# Fitting a minibinder to a bacterial DUF4325 domain

The binder covers a broad surface of a bacterial DUF4325 domain-containing protein, made up of several helices and neighbouring loops. Its three strands lie mainly against the target's C-terminal helices, while its own helix runs past the loops. All structures and outcomes here are computed, and none comes from an experiment.

Target sequence: MDIQLNKLIGDRCITAEQGQKLLAEIEPRLLAGENVTIDLTGIKTLLSLFLNNAIGPLFKHFDREQLDRLLSYANPSDSQRLTLDLILKNAEAYHRNPATKKAVDDTLARILEEMNI

Starting binder, 67 residues: PNTFQFYYVKKNGKKYIIRIDLETGDYEVKEIKDDKDQIEKLMSKLDKHEQKGDDEKVIKVLQDFSN

Co-folded model of the target and the binder:
Amino acid sequence: MDIQLNKLIGDRCITAEQGQKLLAEIEPRLLAGENVTIDLTGIKTLLSLFLNNAIGPLFKHFDREQLDRLLSYANPSDSQRLTLDLILKNAEAYHRNPATKKAVDDTLARILEEMNI
Amino acid sequence: PNTFQFYYVKKNGKKYIIRIDLETGDYEVKEIKDDKDQIEKLMSKLDKHEQKGDDEKVIKVLQDFSN
């Protein structure tokens, strides 16, 4: 399956909500074993917050090797490739070690609890 | 350079970007406006410094934003 990202989202991929929209399109297909290509032609802004929400959650179901086989990116700029690689590295690191994931999740929960004073 | 996680969180009508360092557990919290342009401005700066592995500038950008 080929996704024209600028047609699905627009040329500025910024927000968590936009990332969740891409995830909703690709996750069911990847879980079914389909190959997916995200075409970045026409994208002017591709930010880590968007990518964290579009790609990061896939590590719940896939390791890095599986994602690299199933999910491809067409026509990235050099800067977009660097951002993609950074997000894949970070999401993999977070999900690879259950103790790390738990420690980070507990820290986030504490931060959110402290905000309710 | 360390690895990290970003979170976008809505709580009690307010919105936050949270960055947690996976190696140290250190974190930064920044309240942001519900404004796509403000999110773009912040995240573009963060991504530039994260790509360079400049954790000190990443933290400074988070601390100084919206001041």
């Amino acid at each position: 399956m080929d996704i024209q990202l600028n047609k699905l989202i627009g040329d500025r991929c910024i927000t968590a909500e936009q990332g969740q929209k891409l995830l909703a399109e690709i996750e069911p297909r990847l879980l079914a074993g389909e190959n997916v290509t995200i075409d970045l032609t026409g994208i002017k802004t591709l930010l880590s917050l968007f990518l964290n929400n579009a790609i990061g959650p896939l590590f719940k179901h896939f390791d890095r090797e599986q994602l690299d086989r199933l999910l491809s990116y067409a026509n990235p700029s050099d800067s977009q490739r660097l951002t993609l690689d950074l997000i894949l590295k970070n999401a993999e690191a977070y999900h690879r070690n259950p103790a790390t994931k738990k420690a980070v999740d507990d820290t986030l929960a504490r931060i959110l609890e402290e905000m309710n004073i | 350079p360390n690895t990290f996680q970003f979170y976008y969180v809505k709580k009690n009508g307010k919105k936050y970007i949270i960055r947690i360092d996976l190696e140290t557990g250190d974190y930064e919290v920044k309240e942001i406006k519900d404004d796509k342009d403000q999110i773009e401005k912040l995240m573009s700066k963060l991504d530039k410094h994260e790509q360079k592995g400049d954790d000190e500038k990443v933290i400074k950008v988070l601390q100084d934003f919206s001041n």

Each variant is built on the best design so far and compared with it. Edited positions always belong to the binder, and the residues they touch belong to the target.

## The helix and the N-terminal end

Problem: Binder E50 only grazes target L86. What follows from E to Y at position 50?

Solution: The modelled interaction gets stronger, and Y50 is carried forward. It packs against S48 and L86 and hydrogen-bonds to N90. The ring probably fills space that glutamate left open, with its hydroxyl reaching a polar partner.

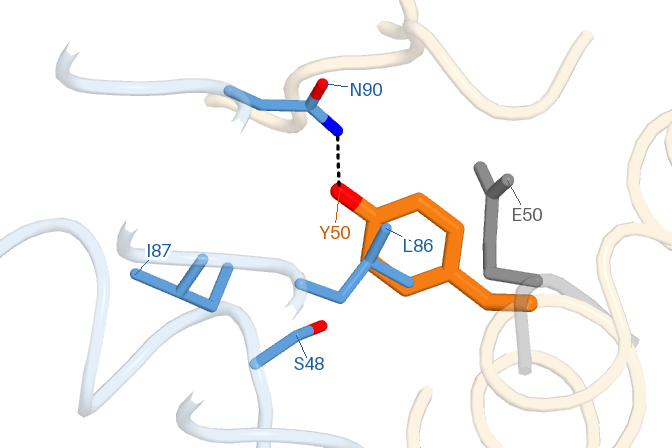
E to Y at position 50 beside target S48, L86 and N90, with the old side chain gray, the new one orange and target residues blue. Only one of the repeated predictions is pictured each time, with dashes for its possible hydrogen bonds; only those that persist from model to model count as bonds in the text.

Problem: T3 brushes target N90, and K36 rests on I14. How do T to P at position 3 and K to E at position 36 fare?

Solution: They are expected to reduce affinity. P3 still brushes N90 and E36 adds contact with T15, but binder N2 loses its backbone hydrogen bond to N90. Proline may constrain that end of the chain.

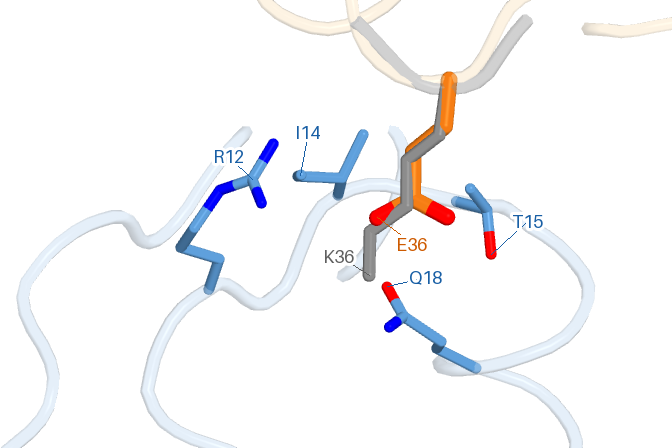
K to E at position 36, near target R12, I14 and T15.

Problem: Q5 lightly touches target N52, N90, A91 and Y94. What if Q to T at position 5 accompanies K to S at position 36, the residue against I14?

Solution: This is a poorer predicted binder. T5 grazes only N52 and N90, and S36 scarcely reaches I14 and T15. Either side chain may be too short.

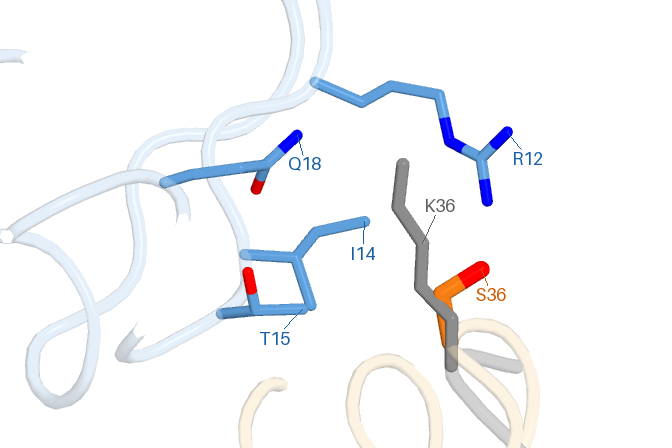
K to S at position 36, near target I14 and T15.

## The sheet and its loops

Problem: K11 lies against target L112 and N116, and I18 against L108 and I111. What do K to P at position 11 and I to M at position 18 do?

Solution: The modelled interaction gets much weaker. P11 has no stable contact, and M18 keeps only I111. Proline lacks a backbone NH and could disrupt the strand.

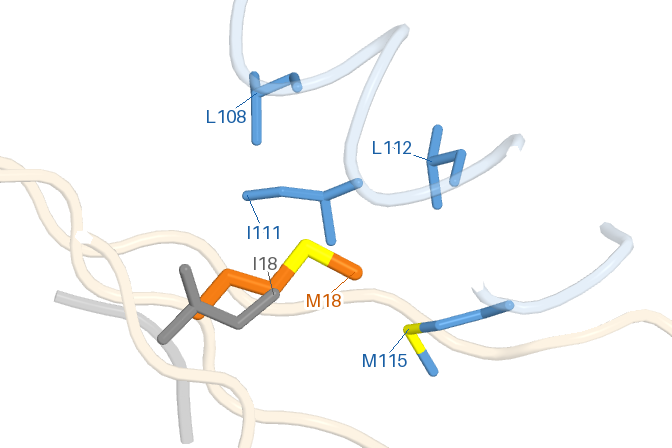
I to M at position 18, with target L108 and I111.

Problem: L22 nestles against target N90, Y94 and T100. What comes of L to E at position 22?

Solution: Affinity is expected to fall. E22 touches N90, T100 and V104 but leaves Y94, and binder Y7 and I18 lose L108. A carboxylate probably sits badly in this partly nonpolar patch.

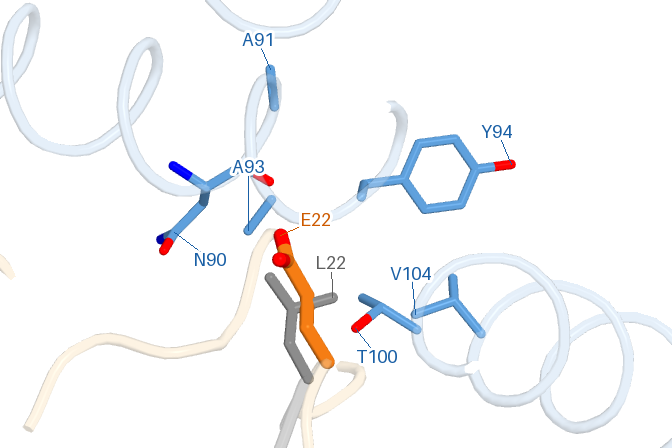
L to E at position 22, among target N90, Y94, T100 and V104.

Problem: Now take L to F at position 22, in that same patch, with D to E at position 47, where aspartate hydrogen-bonds to the backbone and side chain of target S48. What happens?

Solution: The variant is a far poorer predicted binder. F22 adds A93, and E47 keeps the S48 bonds while reaching L47 and T83, although binder Y27 loses T107. These contacts do not explain so large a drop.

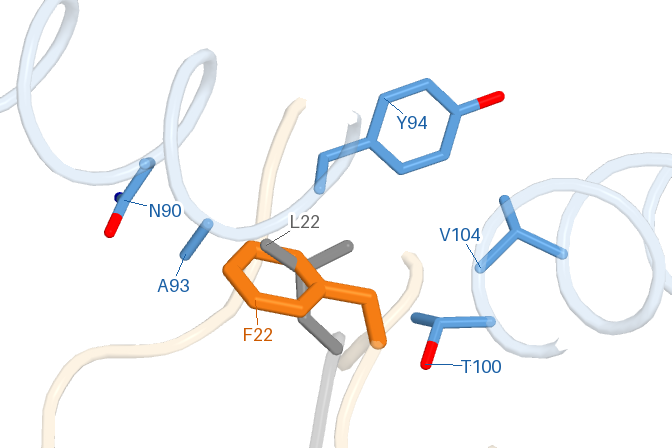
L to F at position 22, among target N90, A93, Y94 and T100.

Problem: Y7 leans on target L108, and I17 skims L49. What about Y to D at position 7 with I to V at position 17?

Solution: The pair is expected to reduce affinity sharply. The binder shifts, with D7 touching L49 and hydrogen-bonding to N53 while V17 still skims L49. Binder N2 and F4 lose their backbone bonds to N90. Trading a ring for a charge beside leucine is the likelier cause.

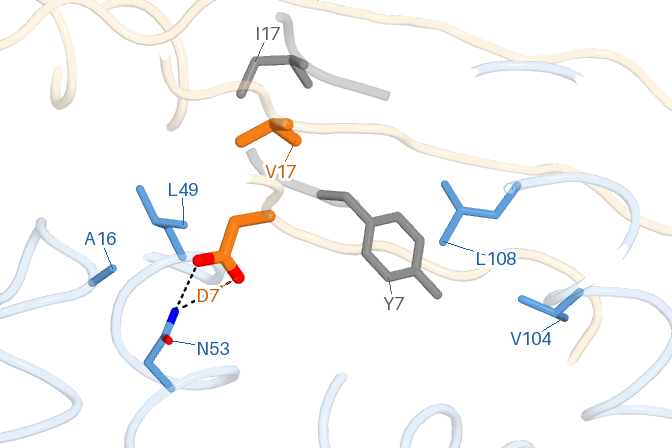
Y to D at position 7 and I to V at position 17, near target L49, N53 and L108.

Problem: I18 contacts target L108 and I111. How does I to L at position 18 compare?

Solution: Predicted affinity is essentially unchanged, and I18 stays. L18 retains only I111, as methionine did, which suggests that proline did more of the damage in that earlier pair.

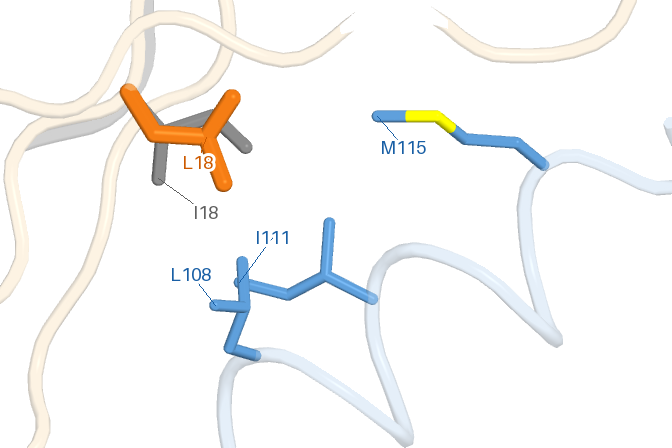
I to L at position 18, with target L108 and I111.

## Around the target's middle helices

Problem: Q51 hydrogen-bonds to target S79 and T83 and lies on L82. What does Q to N at position 51 change?

Solution: The modelled interaction holds about level, and Q51 stays. The shorter amide gives up S79 and L82 but still bonds to T83, which may be enough.

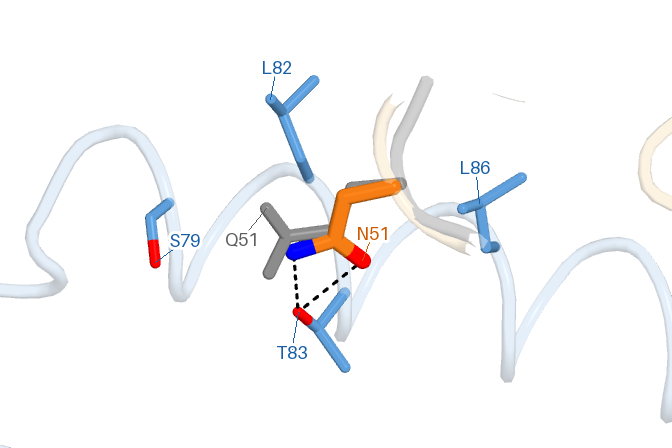
Q to N at position 51, beside target S79, L82 and T83.

Problem: N2 touches target L86 and makes backbone hydrogen bonds with K89 and N90, while D37 forms a salt bridge with R12. What follows N to F at position 2 and D to T at position 37?

Solution: The result is a poorer predicted binder. F2 merely rests on K89, and T37 has no lasting contact. Both sites lose polar partners, so either could be responsible.

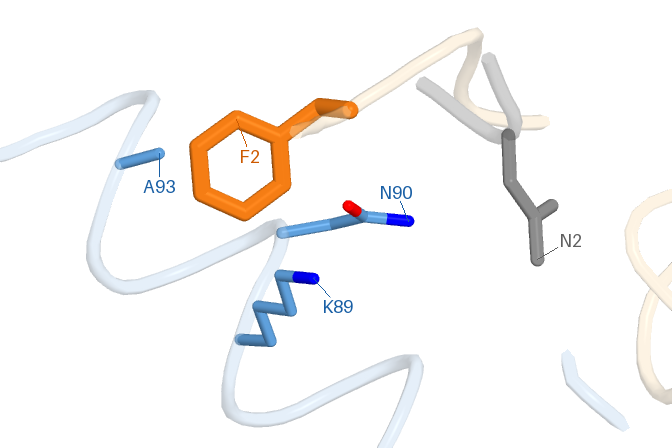
N to F at position 2, near target K89 and N90, with the old binder overlaid on the new pose.

Problem: Y8 covers target A16 and L49, and Y16 sits on M115. How do Y to Q at position 8 and Y to F at position 16 fare?

Solution: They are expected to enhance affinity, and both are carried forward. Q8 keeps the packing and adds hydrogen bonds to E17 and the A16 backbone. F16 stays on M115, and binder K15 gains a salt bridge with E17. The new polar contacts plausibly help, though neither edit is tested alone.

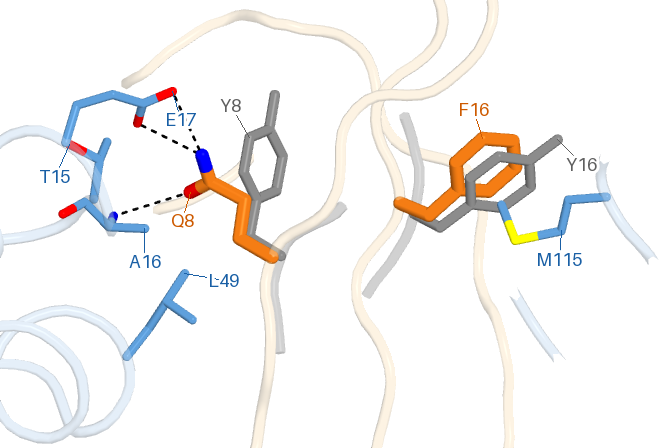
Y to Q at position 8 and Y to F at position 16, with target A16, E17, L49 and M115.

Problem: F6 makes a backbone hydrogen bond to target N52, and Y50 packs on S48 and L86 while bonding to N90. What about F to R at position 6 with Y to W at position 50?

Solution: The modelled interaction weakens greatly. R6 touches L108, and W50 spreads over S48, L86, I87 and N90 without the hydrogen bond. Binder N2 and F4 also lose their backbone bonds to N90. The larger ring may crowd this site, or arginine may unsettle the strand.

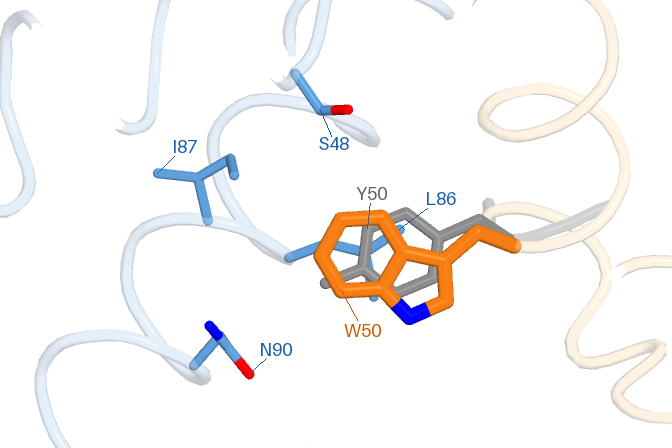
Y to W at position 50, among target S48, L86, I87 and N90.

Problem: F16 contacts target M115, and Q51 engages S79, L82 and T83. What do F to Y at position 16 and Q to E at position 51 bring?

Solution: Affinity is expected to drop. Y16 keeps M115, E51 bonds only to T83, and binder Q8 loses L49 and its bond to the A16 backbone. Asparagine also kept only T83 without penalty, so the new charge or the restored tyrosine may be the cause.

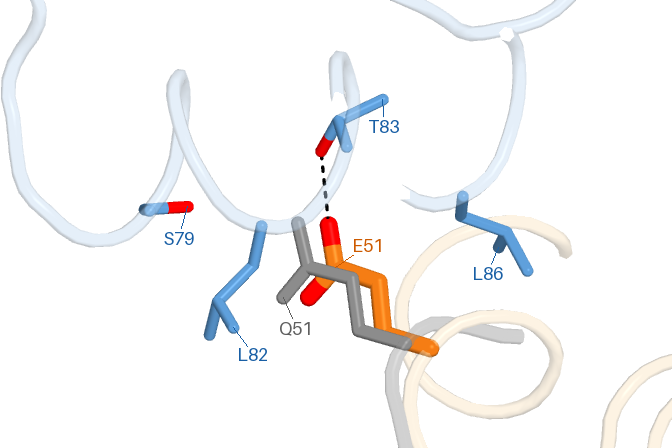
Q to E at position 51, beside target S79, L82 and T83.

## The helix and the flanks of the sheet

Problem: D37 pairs with the charge of target R12. What is the effect of D to N at position 37?

Solution: It is an equally good predicted binder, near enough, and D37 stays. N37 hydrogen-bonds to R12, so a neutral polar partner seems sufficient.

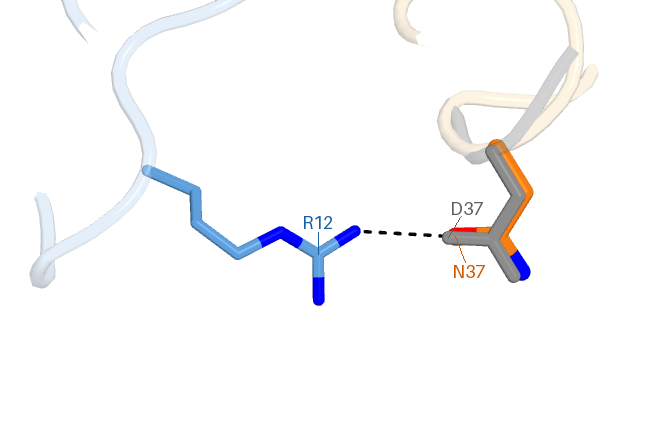
D to N at position 37, facing target R12.

Problem: Q5 grazes target N52, N90, A91 and Y94, and M43 packs against L47 and L49. What comes of Q to E at position 5 with M to N at position 43?

Solution: This is a much poorer predicted binder, and its position on the target cannot be modelled reliably. Losing methionine's nonpolar cover over two leucines could be responsible, as could the added charge.

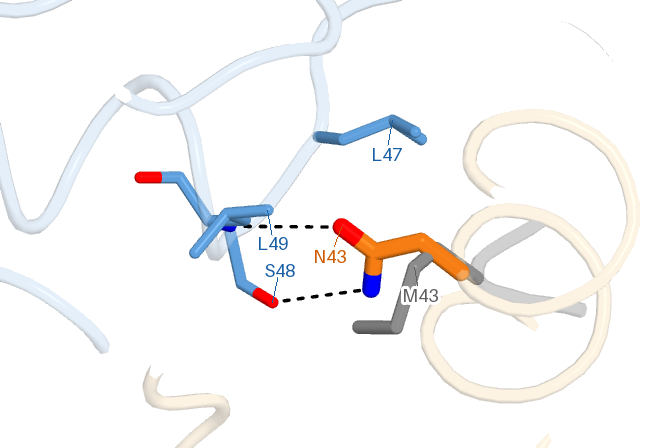
M to N at position 43, near target L47 and L49.

Problem: K11 touches target M115 and bonds to N116, while Y50 engages S48, L86 and N90. What happens with K to L at position 11 and Y to N at position 50?

Solution: The modelled interaction gets weaker. L11 packs on M115 and N116 without a hydrogen bond, and N50 only skims L86. Giving up the ring that helped on its own probably contributes.

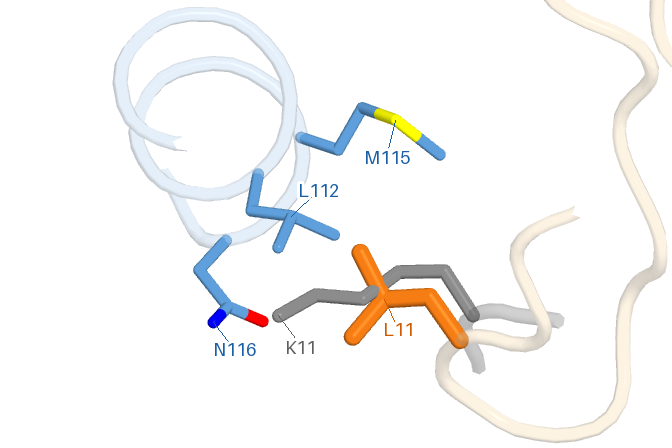
K to L at position 11, beside target M115 and N116.

Problem: E40 forms a salt bridge with target R12, packs on I14 and T45 and hydrogen-bonds to T45, while S44 brushes L47. What about E to D at position 40 with S to V at position 44?

Solution: A large reduction in affinity is expected. D40 keeps R12 and I14 but loses T45, V44 just grazes T45 and L47, and binder D37 loses its salt bridge. Aspartate may be too short to span both target loops.

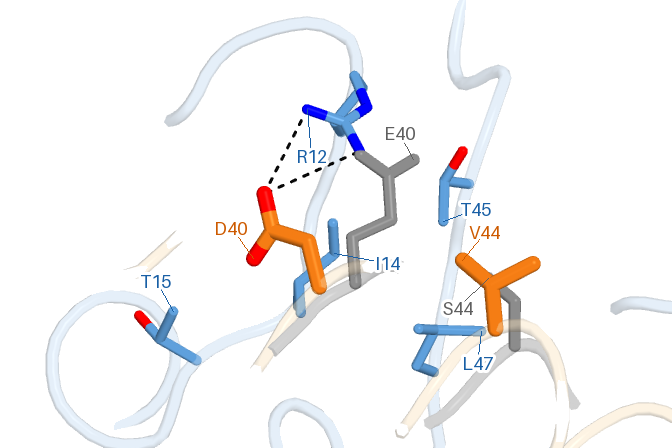
E to D at position 40 and S to V at position 44, near target R12, I14, T45 and L47.

Problem: G25 has no regular contact, and K36 lies on target I14 and R12, close to the arginine's like charge. How do G to Q at position 25 and K to L at position 36 fare?

Solution: The variant is a better predicted binder, and both edits are carried forward. Q25 packs against A103, V104 and T107, while L36 keeps I14. Added packing and relief of repulsion could both help, though earlier variants that removed this lysine alongside other edits brought no gain.

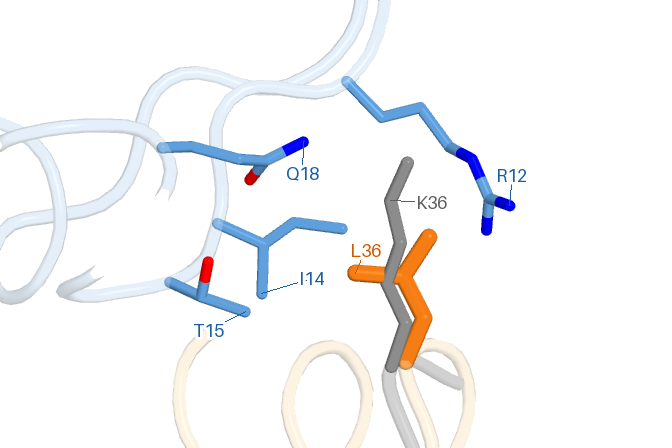
K to L at position 36, near target R12 and I14.

Problem: L36 rests on target I14, and D37 pairs with R12. What follows L to Y at position 36 and D to W at position 37?

Solution: The modelled interaction gets weaker. Y36 covers I14 and T15, but W37 finds no stable partner, and binder E40 loses T45. Two bulky rings may displace the helix, and R12 loses a polar partner.

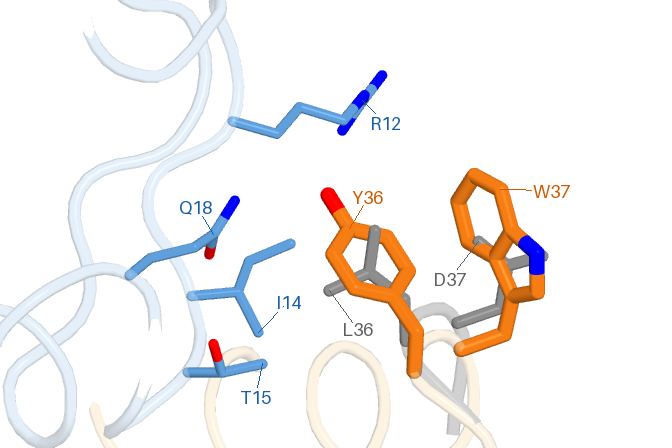
L to Y at position 36 and D to W at position 37, near target R12, I14 and T15.

## What the target wants

The best design overall carries Q8, F16, Q25, L36 and Y50. It is a far better predicted binder than the start, and its interface is modelled with confidence.

Final sequence: PNTFQFYQVKKNGKKFIIRIDLETQDYEVKEIKDDLDQIEKLMSKLDKHYQKGDDEKVIKVLQDFSN

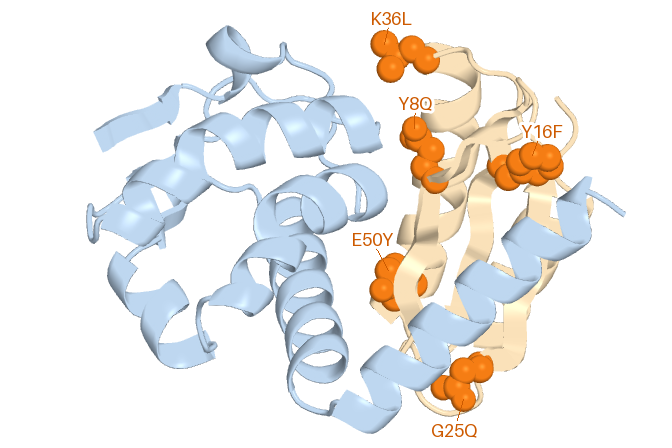
The final complex, with the target pale blue, the binder pale orange and side chains that differ from the start as orange spheres.

The predictions favor a largely nonpolar sheet face, with binder Y7, V9, F16, I20, Y27 and isoleucine or leucine at 18 covering the target helix from V104 to M115. Binder L22 meets target Y94, and Q25 extends the contact. At the edges, they favor glutamine at 8 for target A16 and E17, and an N-terminal backbone placed to bond with target N90.

Along the binder helix, the best-supported preference is tyrosine at 50, combining packing with a hydrogen bond. The predictions also favor nonpolar L36 and M43, the reach of E40, D47 against target S48, aspartate or asparagine at 37, and a neutral amide at 51.

They disfavor glutamate at 22 and, less certainly because these edits come in pairs, proline at 3 or 11, aspartate at 7, shorter side chains at 40 or 43, and larger rings at 22, 37 or 50. Additional contacts alone do not ensure higher predicted affinity.